The target is an AsnC family transcriptional regulator.

Target sequence: MEKVDETDIEIVKELEKNARTSFRKIAEKLDVSEGTVYNRVKRMQENGIIKGFSARSNAMKLGKELEAVIGLRVNGGHLVEVEEKLSEKEPIRCVYDVTGEYDVILIGRFEAITQLNNFIKTVLAMDYVERSSTHIVLNVVKEDFRTF

Starting binder: RETAVEIAREIIEFKKELVEEERPKGKNTIDIPAVSEEESAEVIEEYRDEFSGDPDELSVDVEVNGKTYRISLERRRNARGNYYISASVERVR

Here is the predicted structure of the unmutated complex.
Amino acid sequence: MEKVDETDIEIVKELEKNARTSFRKIAEKLDVSEGTVYNRVKRMQENGIIKGFSARSNAMKLGKELEAVIGLRVNGGHLVEVEEKLSEKEPIRCVYDVTGEYDVILIGRFEAITQLNNFIKTVLAMDYVERSSTHIVLNVVKEDFRTF
Amino acid sequence: RETAVEIAREIIEFKKELVEEERPKGKNTIDIPAVSEEESAEVIEEYRDEFSGDPDELSVDVEVNGKTYRISLERRRNARGNYYISASVERVR
């Protein structure tokens, strides 16, 4: 795997601040050629360092008014199967295989309590799920998945 | 917008469905947000006749095929002073 250098890291930082920043503007800021920026971004996309570009949206204003953190205890050697099925569900944003009292932590965004209940019903229909604990998020103080 | 009482009804019916299907093994909990102390108290009053217990913690035991399940409602307050109802179901015998 090819190592990233300091210029690559600075390019990623600029794109994480505003992915719509032009390569020319980044090149000027970093005192490199625009061609250098283009080639570095292309290489980082090809090797998976830059996974893509997307808009950051306000889920609340788009009708996803309910966020929940859900813990699951899963019996036996079926954890991977459960995790794979849950990762396919549209409301689920994160599936974490974790240490501690629960085996899986989910973060989901839902339109209303009815959608959350329906999701929990599908979870508990899986034979290997023993316990669940659903925590309604009252306030999002910080939610930031940028590397830098 | 749904009130805490309306939400509680949906959740309690869902937990009764889980019991009828004999699904619960361990504890399964969901919290019902309330916008005020009064709204949280309304949830407790809605279930006081069907459930039993102290003013802030109600439960009912349901028998299915020789198994006993407990459905519970607990009125709680977090560190910021927000009231909510913790609704749970578990097999107790």

All structures and changes in binding described here are computed predictions, and none has been checked by measurement.

## Round 1: Leu18

Q: Leu18, in the binder's first helix, rests against the target's Leu124. What does Leu18 to Ala do?

A: The design ranks about the same, so the starting binder remains the incumbent, the best design so far. Alanine makes no lasting target contact, which suggests that this hydrophobic contact is dispensable in the starting design.

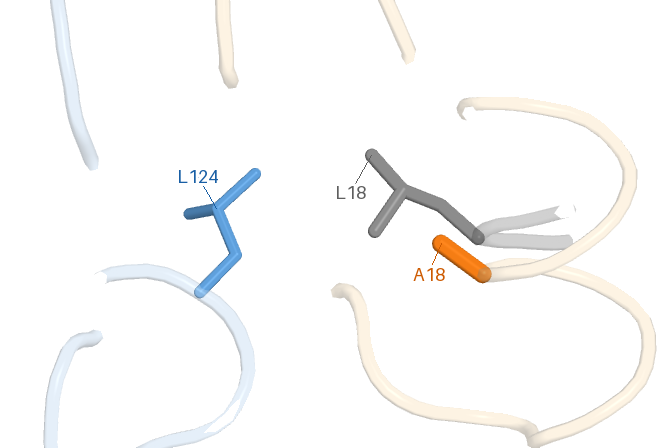
Binder Leu18 to Ala beside target Leu124, with the old side chain gray, the new one orange and the target's residue blue. In every panel, a dashed line is a polar contact in that particular model; some don't hold up in repeat predictions, and the text doesn't count them.

## Round 2: Lys25

Q: The binder's loop residue Lys25 hydrogen-bonds to the backbone of target Asp127. How does Lys25 to Asn fare?

A: The calculation has no real preference, and the incumbent stays. The shorter asparagine loses that bond and only grazes target Glu130, so the bond probably contributes little.

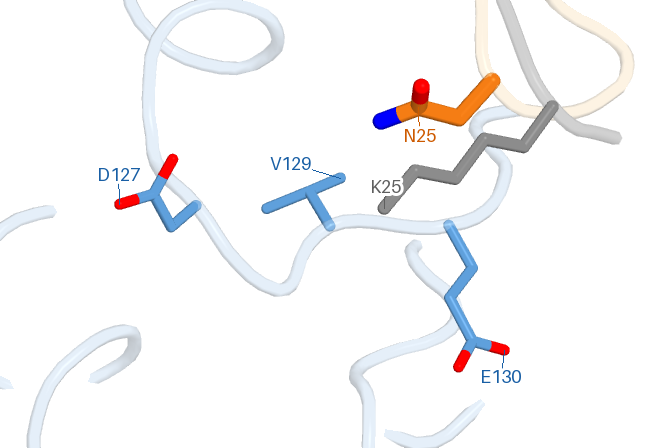
Binder Lys25 to Asn, with target Asp127, Val129 and Glu130.

## Round 3: Glu2

Q: Glu2, in a loop at the binder's N-terminus, just brushes target Ile113 and Thr114. What follows from Glu2 to Tyr?

A: The ranking is essentially unchanged, and the mutation is dropped. Tyrosine finds no stable partner on the target, so its ring apparently adds no useful surface.

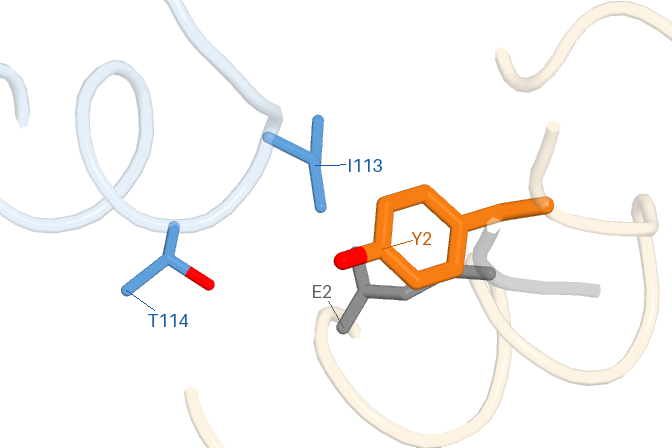
Binder Glu2 to Tyr, with target Ile113 and Thr114.

## Round 4: Ile11

Q: Ile11, in the binder's first helix, lies against target Ile113. How does Ile11 to Met compare?

A: It ranks level with the incumbent and is not kept. Methionine reaches target Asn117 as well as Ile113. Elsewhere, binder Glu10 meets target Ile113, binder Glu21 forms a salt bridge with target Lys121, and binder Lys25 bonds to the backbone of target Leu124. Extra contacts need not mean stronger predicted binding.

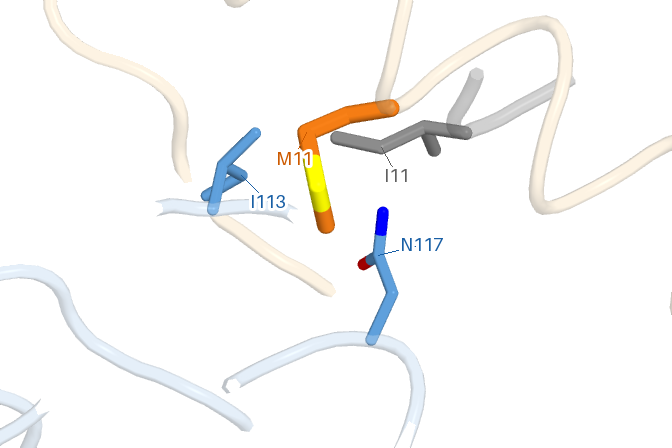
Binder Ile11 to Met, with target Ile113 and Asn117.

## Round 5: Glu10 and Arg80

Q: The binder's helical Glu10 hydrogen-bonds to target Thr114, while its loop residue Arg80 has no lasting target contact. What happens with Glu10 to His plus Arg80 to Trp?

A: The pair is neither favored nor disfavored, and the incumbent stands. His10 lies against target Ile113 and Thr114, Trp80 stays unengaged, and binder Glu21 again pairs with target Lys121. Packing may simply make up for the lost hydrogen bond.

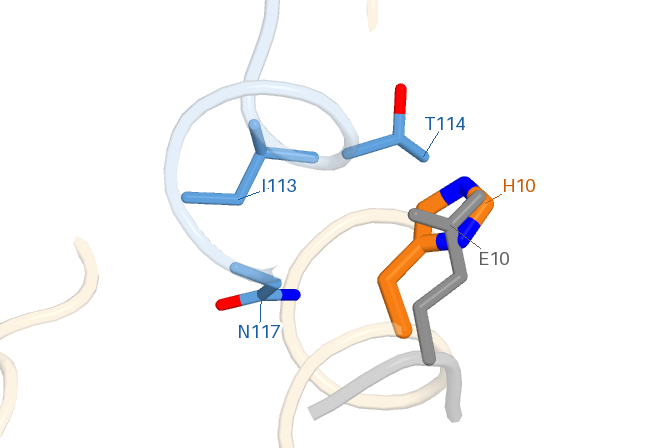
Binder Glu10 to His, with target Ile113, Thr114 and Asn117.

## Round 6: Ile30

Q: Ile30, on the binder's first strand, contacts target Leu116 and Thr134. Does Ile30 to Leu matter?

A: The ranking hardly moves, so isoleucine stays. Leucine, equal in size but differently branched, keeps Thr134 and loses Leu116, a contact that seems expendable.

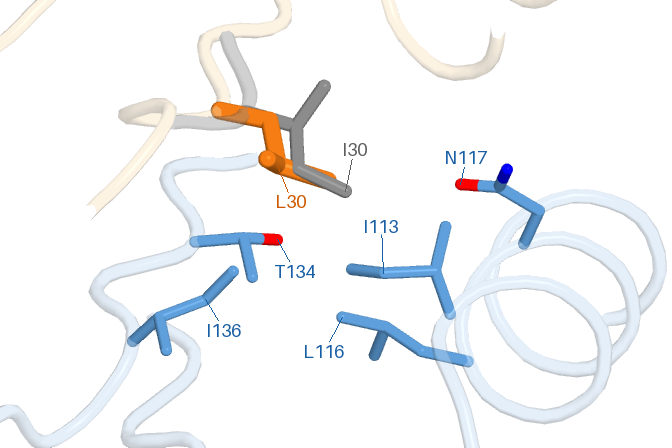
Binder Ile30 to Leu, with target Ile113, Leu116, Asn117, Thr134 and Ile136.

## Round 7: Lys27

Q: Lys27, on the binder's first strand, hydrogen-bonds backbone to backbone with target Ser132. What does the charge reversal Lys27 to Glu do?

A: It ranks better and becomes the incumbent. The backbone bond persists, and binder Glu21 gains its salt bridge to target Lys121. That bridge brought no benefit in rounds 4 and 5, so the contacts alone do not explain the gain. Possibly a negative charge is better suited to a target strand that carries Arg131.

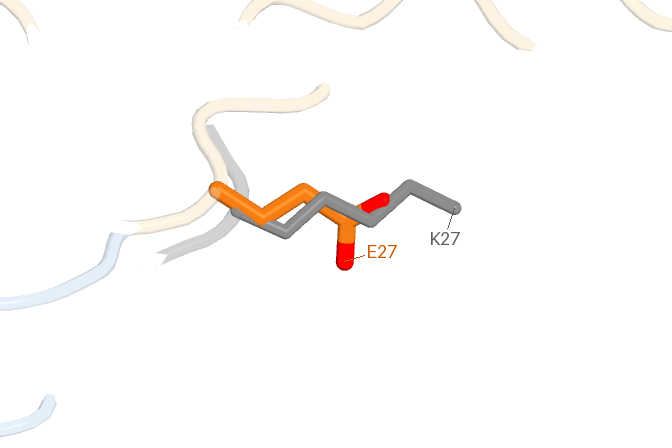
Binder Lys27 to Glu, with no target residue near enough to be drawn.

## Round 8: Arg23 and Ser88

Q: In the incumbent, loop residue Arg23 only skims target Ala125, and Ser88, on the fifth strand, makes no stable target contact. How does Arg23 to Leu with Ser88 to Thr rank?

A: Far better, and both mutations join Glu27 in the incumbent. Leu23 settles against target Lys121 and Ala125, while Thr88 remains unengaged. Binder Leu18 also reaches Lys121, and binder Lys25 bonds to the backbone of target Leu124. Leucine's compact, branched shape plausibly fits alanine's methyl group and lysine's hydrocarbon stem, although neither mutation is tried alone.

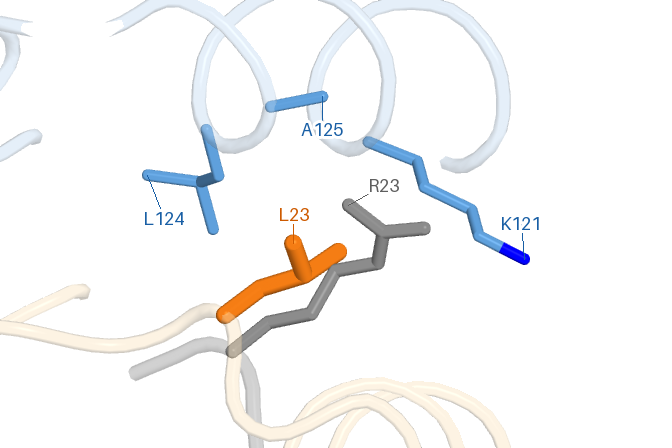
Binder Arg23 to Leu, with target Lys121, Leu124 and Ala125.

## Round 9: Asn28

Q: Asn28, on the binder's first strand, touches target Leu124 and hydrogen-bonds to both the backbone and side chain of target Ser132. What comes of Asn28 to Asp?

A: The result is roughly a tie, leaving the incumbent in place. Aspartate keeps Leu124 and the bond to the serine side chain but loses the one to its backbone. Binder Lys25 gains a bond to the backbone of target Met126, which may compensate.

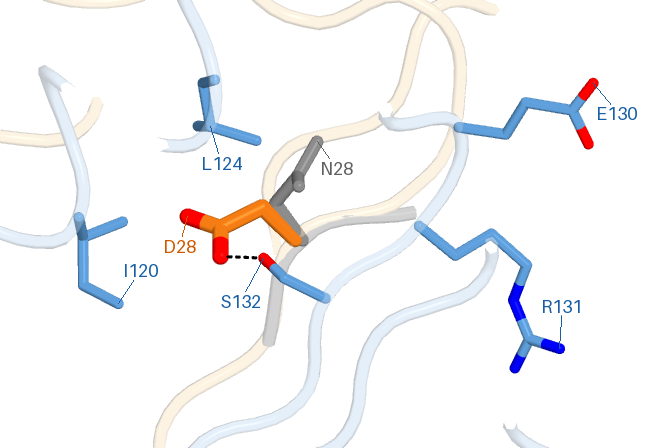
Binder Asn28 to Asp, with target Ile120, Leu124, Glu130, Arg131 and Ser132.

## Round 10: Phe14

Q: Phe14, in the binder's first helix, sits against target Asn117, Ile120 and Lys121. How is Phe14 to Asp judged?

A: It is disfavored by the calculation and discarded. Aspartate retains only the Asn117 contact. A short, charged side chain probably cannot cover the nonpolar surface of Ile120 and the Lys121 stem.

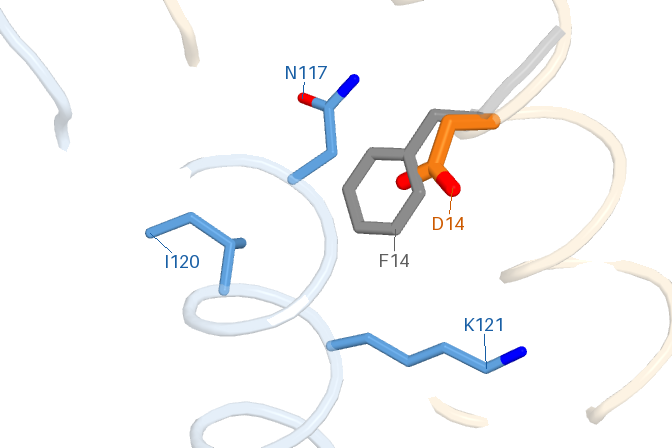
Binder Phe14 to Asp, with target Asn117, Ile120 and Lys121.

## Round 11: Glu21 and Thr29

Q: The binder's helical Glu21 forms a salt bridge with target Lys121, and its strand residue Thr29 shares backbone hydrogen bonds with target Ser132 and Thr134. What about Glu21 to Asp with Thr29 to Tyr?

A: The pair ranks worse, and the incumbent holds. The bridge and backbone bonds survive, and Tyr29 even adds contact with target Ser133 and His135, so the contacts do not explain the decline. Aspartate's poor helix-forming tendency could contribute, but either mutation may be responsible.

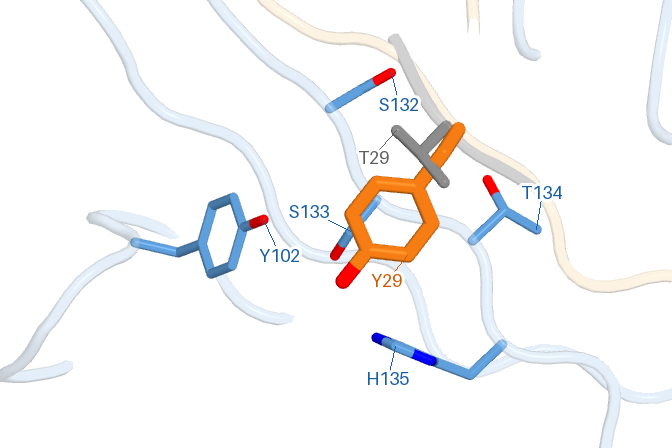
Binder Thr29 to Tyr, with target Tyr102 and Ser132 through His135.

## Round 12: Leu23 and Asn82

Q: The binder's loop residue Leu23 rests on target Lys121 and Ala125, and Asn82, on its fifth strand, grazes target Leu138. Where does Leu23 to Phe plus Asn82 to Met land?

A: It ranks far worse, and neither mutation is kept. Phe23 adds target Leu124 to leucine's contacts, and Met82 still only grazes Leu138. Binder Glu27 gains contact with target Arg131, but binder Leu18 loses target Lys121. The bulky ring may disturb neighboring packing, though a cost from Met82 cannot be excluded.

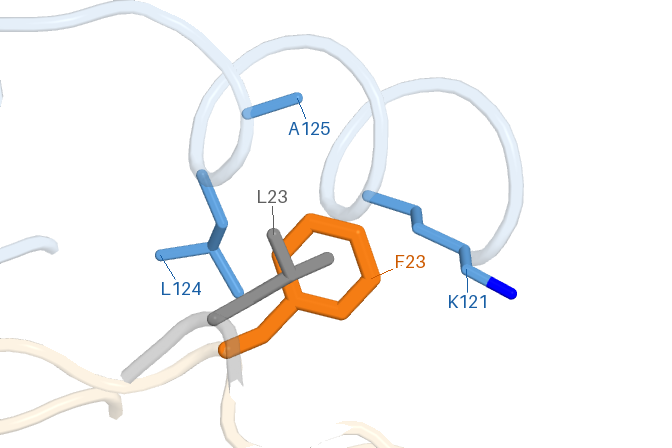
Binder Leu23 to Phe, with target Lys121, Leu124 and Ala125.

## Round 13: Leu23 and Pro33

Q: Binder Leu23 contacts target Lys121 and Ala125, while binder Pro33, in the loop after the first strand, contacts target Ile136 and Leu138. What is the effect of Leu23 to Met with Pro33 to Val?

A: The calculation strongly disfavors the pair, so the incumbent remains. Met23 adds target Leu124, while Val33 keeps Ile136 and leaves Leu138 to binder Ala34. Again binder Glu27 meets target Arg131 and binder Leu18 loses target Lys121. This repetition suggests that position 23 needs leucine's shape as well as its hydrophobicity, but losing proline's rigidity could also matter.

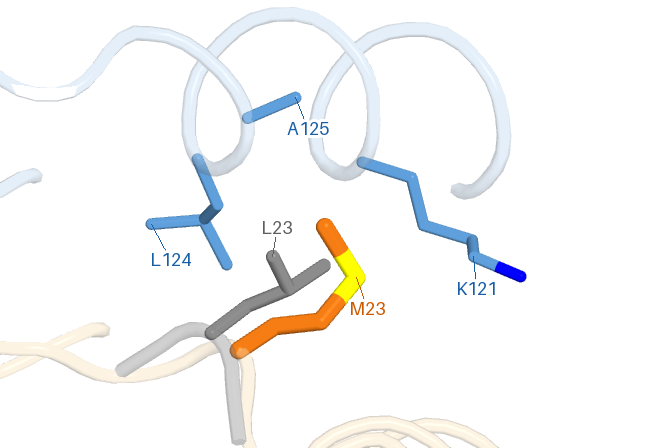
Binder Leu23 to Met, with target Lys121, Leu124 and Ala125.

## Round 14: Phe14

Q: The ring of binder Phe14 lies across Asn117, Ile120 and Lys121 on the target helix. What happens when Phe14 to Tyr adds a hydroxyl?

A: The design ranks worse, and phenylalanine stays. Tyrosine touches target Asn117 and Asn118 and hydrogen-bonds to the latter, but leaves Ile120 and Lys121. Binder Asp31 also loses a hydrogen bond to target His135. The hydroxyl appears to steer the ring off the nonpolar patch.

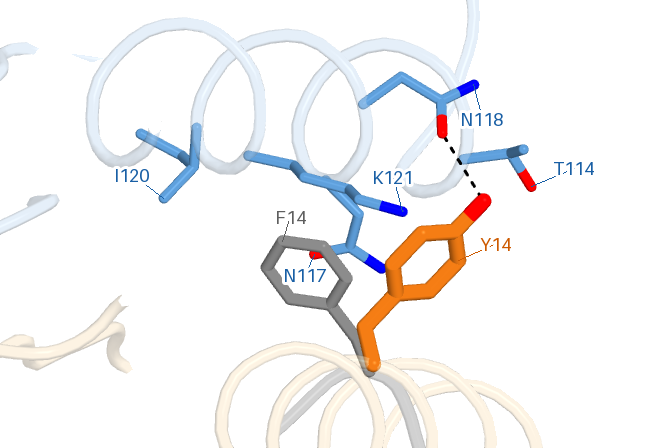
Binder Phe14 to Tyr, with target Thr114, Asn117, Asn118, Ile120 and Lys121.

## Round 15: Glu10

Q: In the incumbent's first helix, Glu10 leans on target Ile113. How does Glu10 to Arg fare?

A: It makes no appreciable difference and is set aside. Arginine keeps Ile113 and hydrogen-bonds to target Thr114. Binder Lys25 trades its bond to the backbone of target Leu124 for a salt bridge with target Asp127. Charge at position 10 seems to matter little.

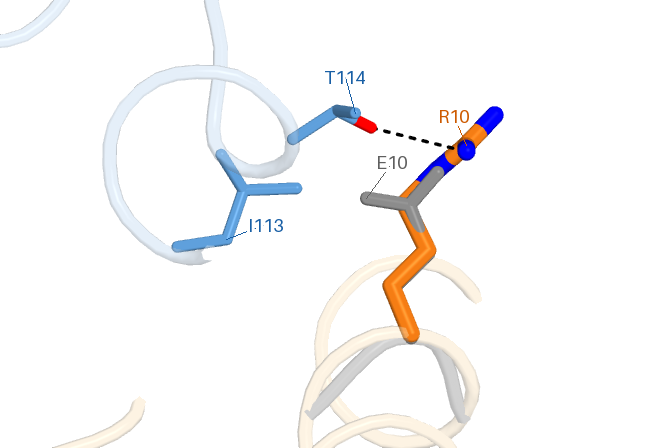
Binder Glu10 to Arg, with target Ile113 and Thr114.

## Round 16: Lys15

Q: Lys15, in the binder's first helix, has no persistent contact with the target. What does Lys15 to Phe do?

A: It is favored by the calculation and enters the incumbent. Phe15 has no lasting target contact either, though binder Lys25 gains a bond to the backbone of target Met126. That bond also appeared in round 9 without a gain, so the cause is unclear. The ring might help steady the binder's own fold.

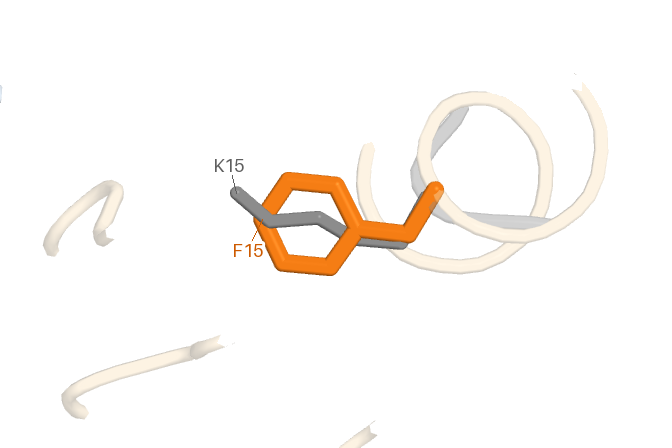
Binder Lys15 to Phe, with no target residue close enough to show.

## Round 17: Phe14

Q: With Phe15 now beside it, binder Phe14 still covers target Asn117, Ile120 and Lys121. How does Phe14 to Leu compare?

A: The two rank about equally, and the incumbent is retained. Leucine touches the same residues, while binder Pro33 gains target Leu138 and binder Leu23 loses target Lys121. Taken with aspartate and tyrosine, this suggests that nonpolar coverage matters more here than an aromatic ring.

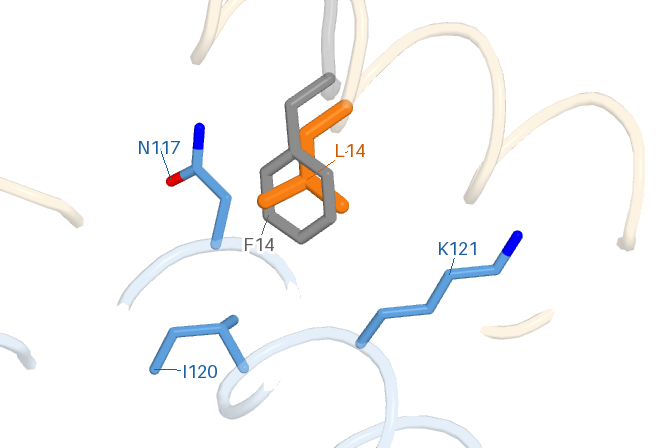
Binder Phe14 to Leu, with target Asn117, Ile120 and Lys121.

## The final design and what the target wants

The overall best design carries Lys15 to Phe, Arg23 to Leu, Lys27 to Glu and Ser88 to Thr. It ranks far better than the start, and its interface is predicted with confidence.

Final binder: RETAVEIAREIIEFFKELVEEELPKGENTIDIPAVSEEESAEVIEEYRDEFSGDPDELSVDVEVNGKTYRISLERRRNARGNYYISATVERVR

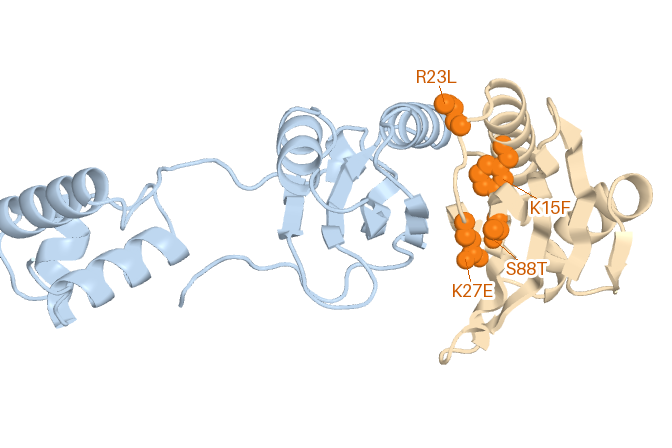
The whole final complex, with the target pale blue, the binder pale orange and the side chains that differ from the start as orange spheres.

The predictions favor a binder that pairs a strand with the target's strand and lays a helix against the target's helix. The backbones of binder Gly26, Glu27, Thr29 and Asp31 hydrogen-bond along target Glu130, Ser132 and Thr134, with glutamate preferred to lysine at position 27. Binder Ile7, Glu10 and Ile11 cover target Ile113, while binder Glu17 and Glu21 offer negative charge to target Lys121.

Around target Ile120, Lys121 and Ala125, the calculation favors well-fitted nonpolar side chains: phenylalanine or leucine at binder position 14 and, judging from paired mutations only, leucine at 23. It also prefers phenylalanine to lysine at 15, without direct target contact. Binder positions 2, 10, 11, 18, 25, 28 and 30 tolerate the substitutions tried.

The predictions argue against aspartate or tyrosine at binder position 14. Less certainly, since each came with a second mutation, they argue against phenylalanine or methionine at 23, and they disfavor Asp21 combined with Tyr29. Several of these variants add contacts, so added contacts alone are a poor guide to predicted binding.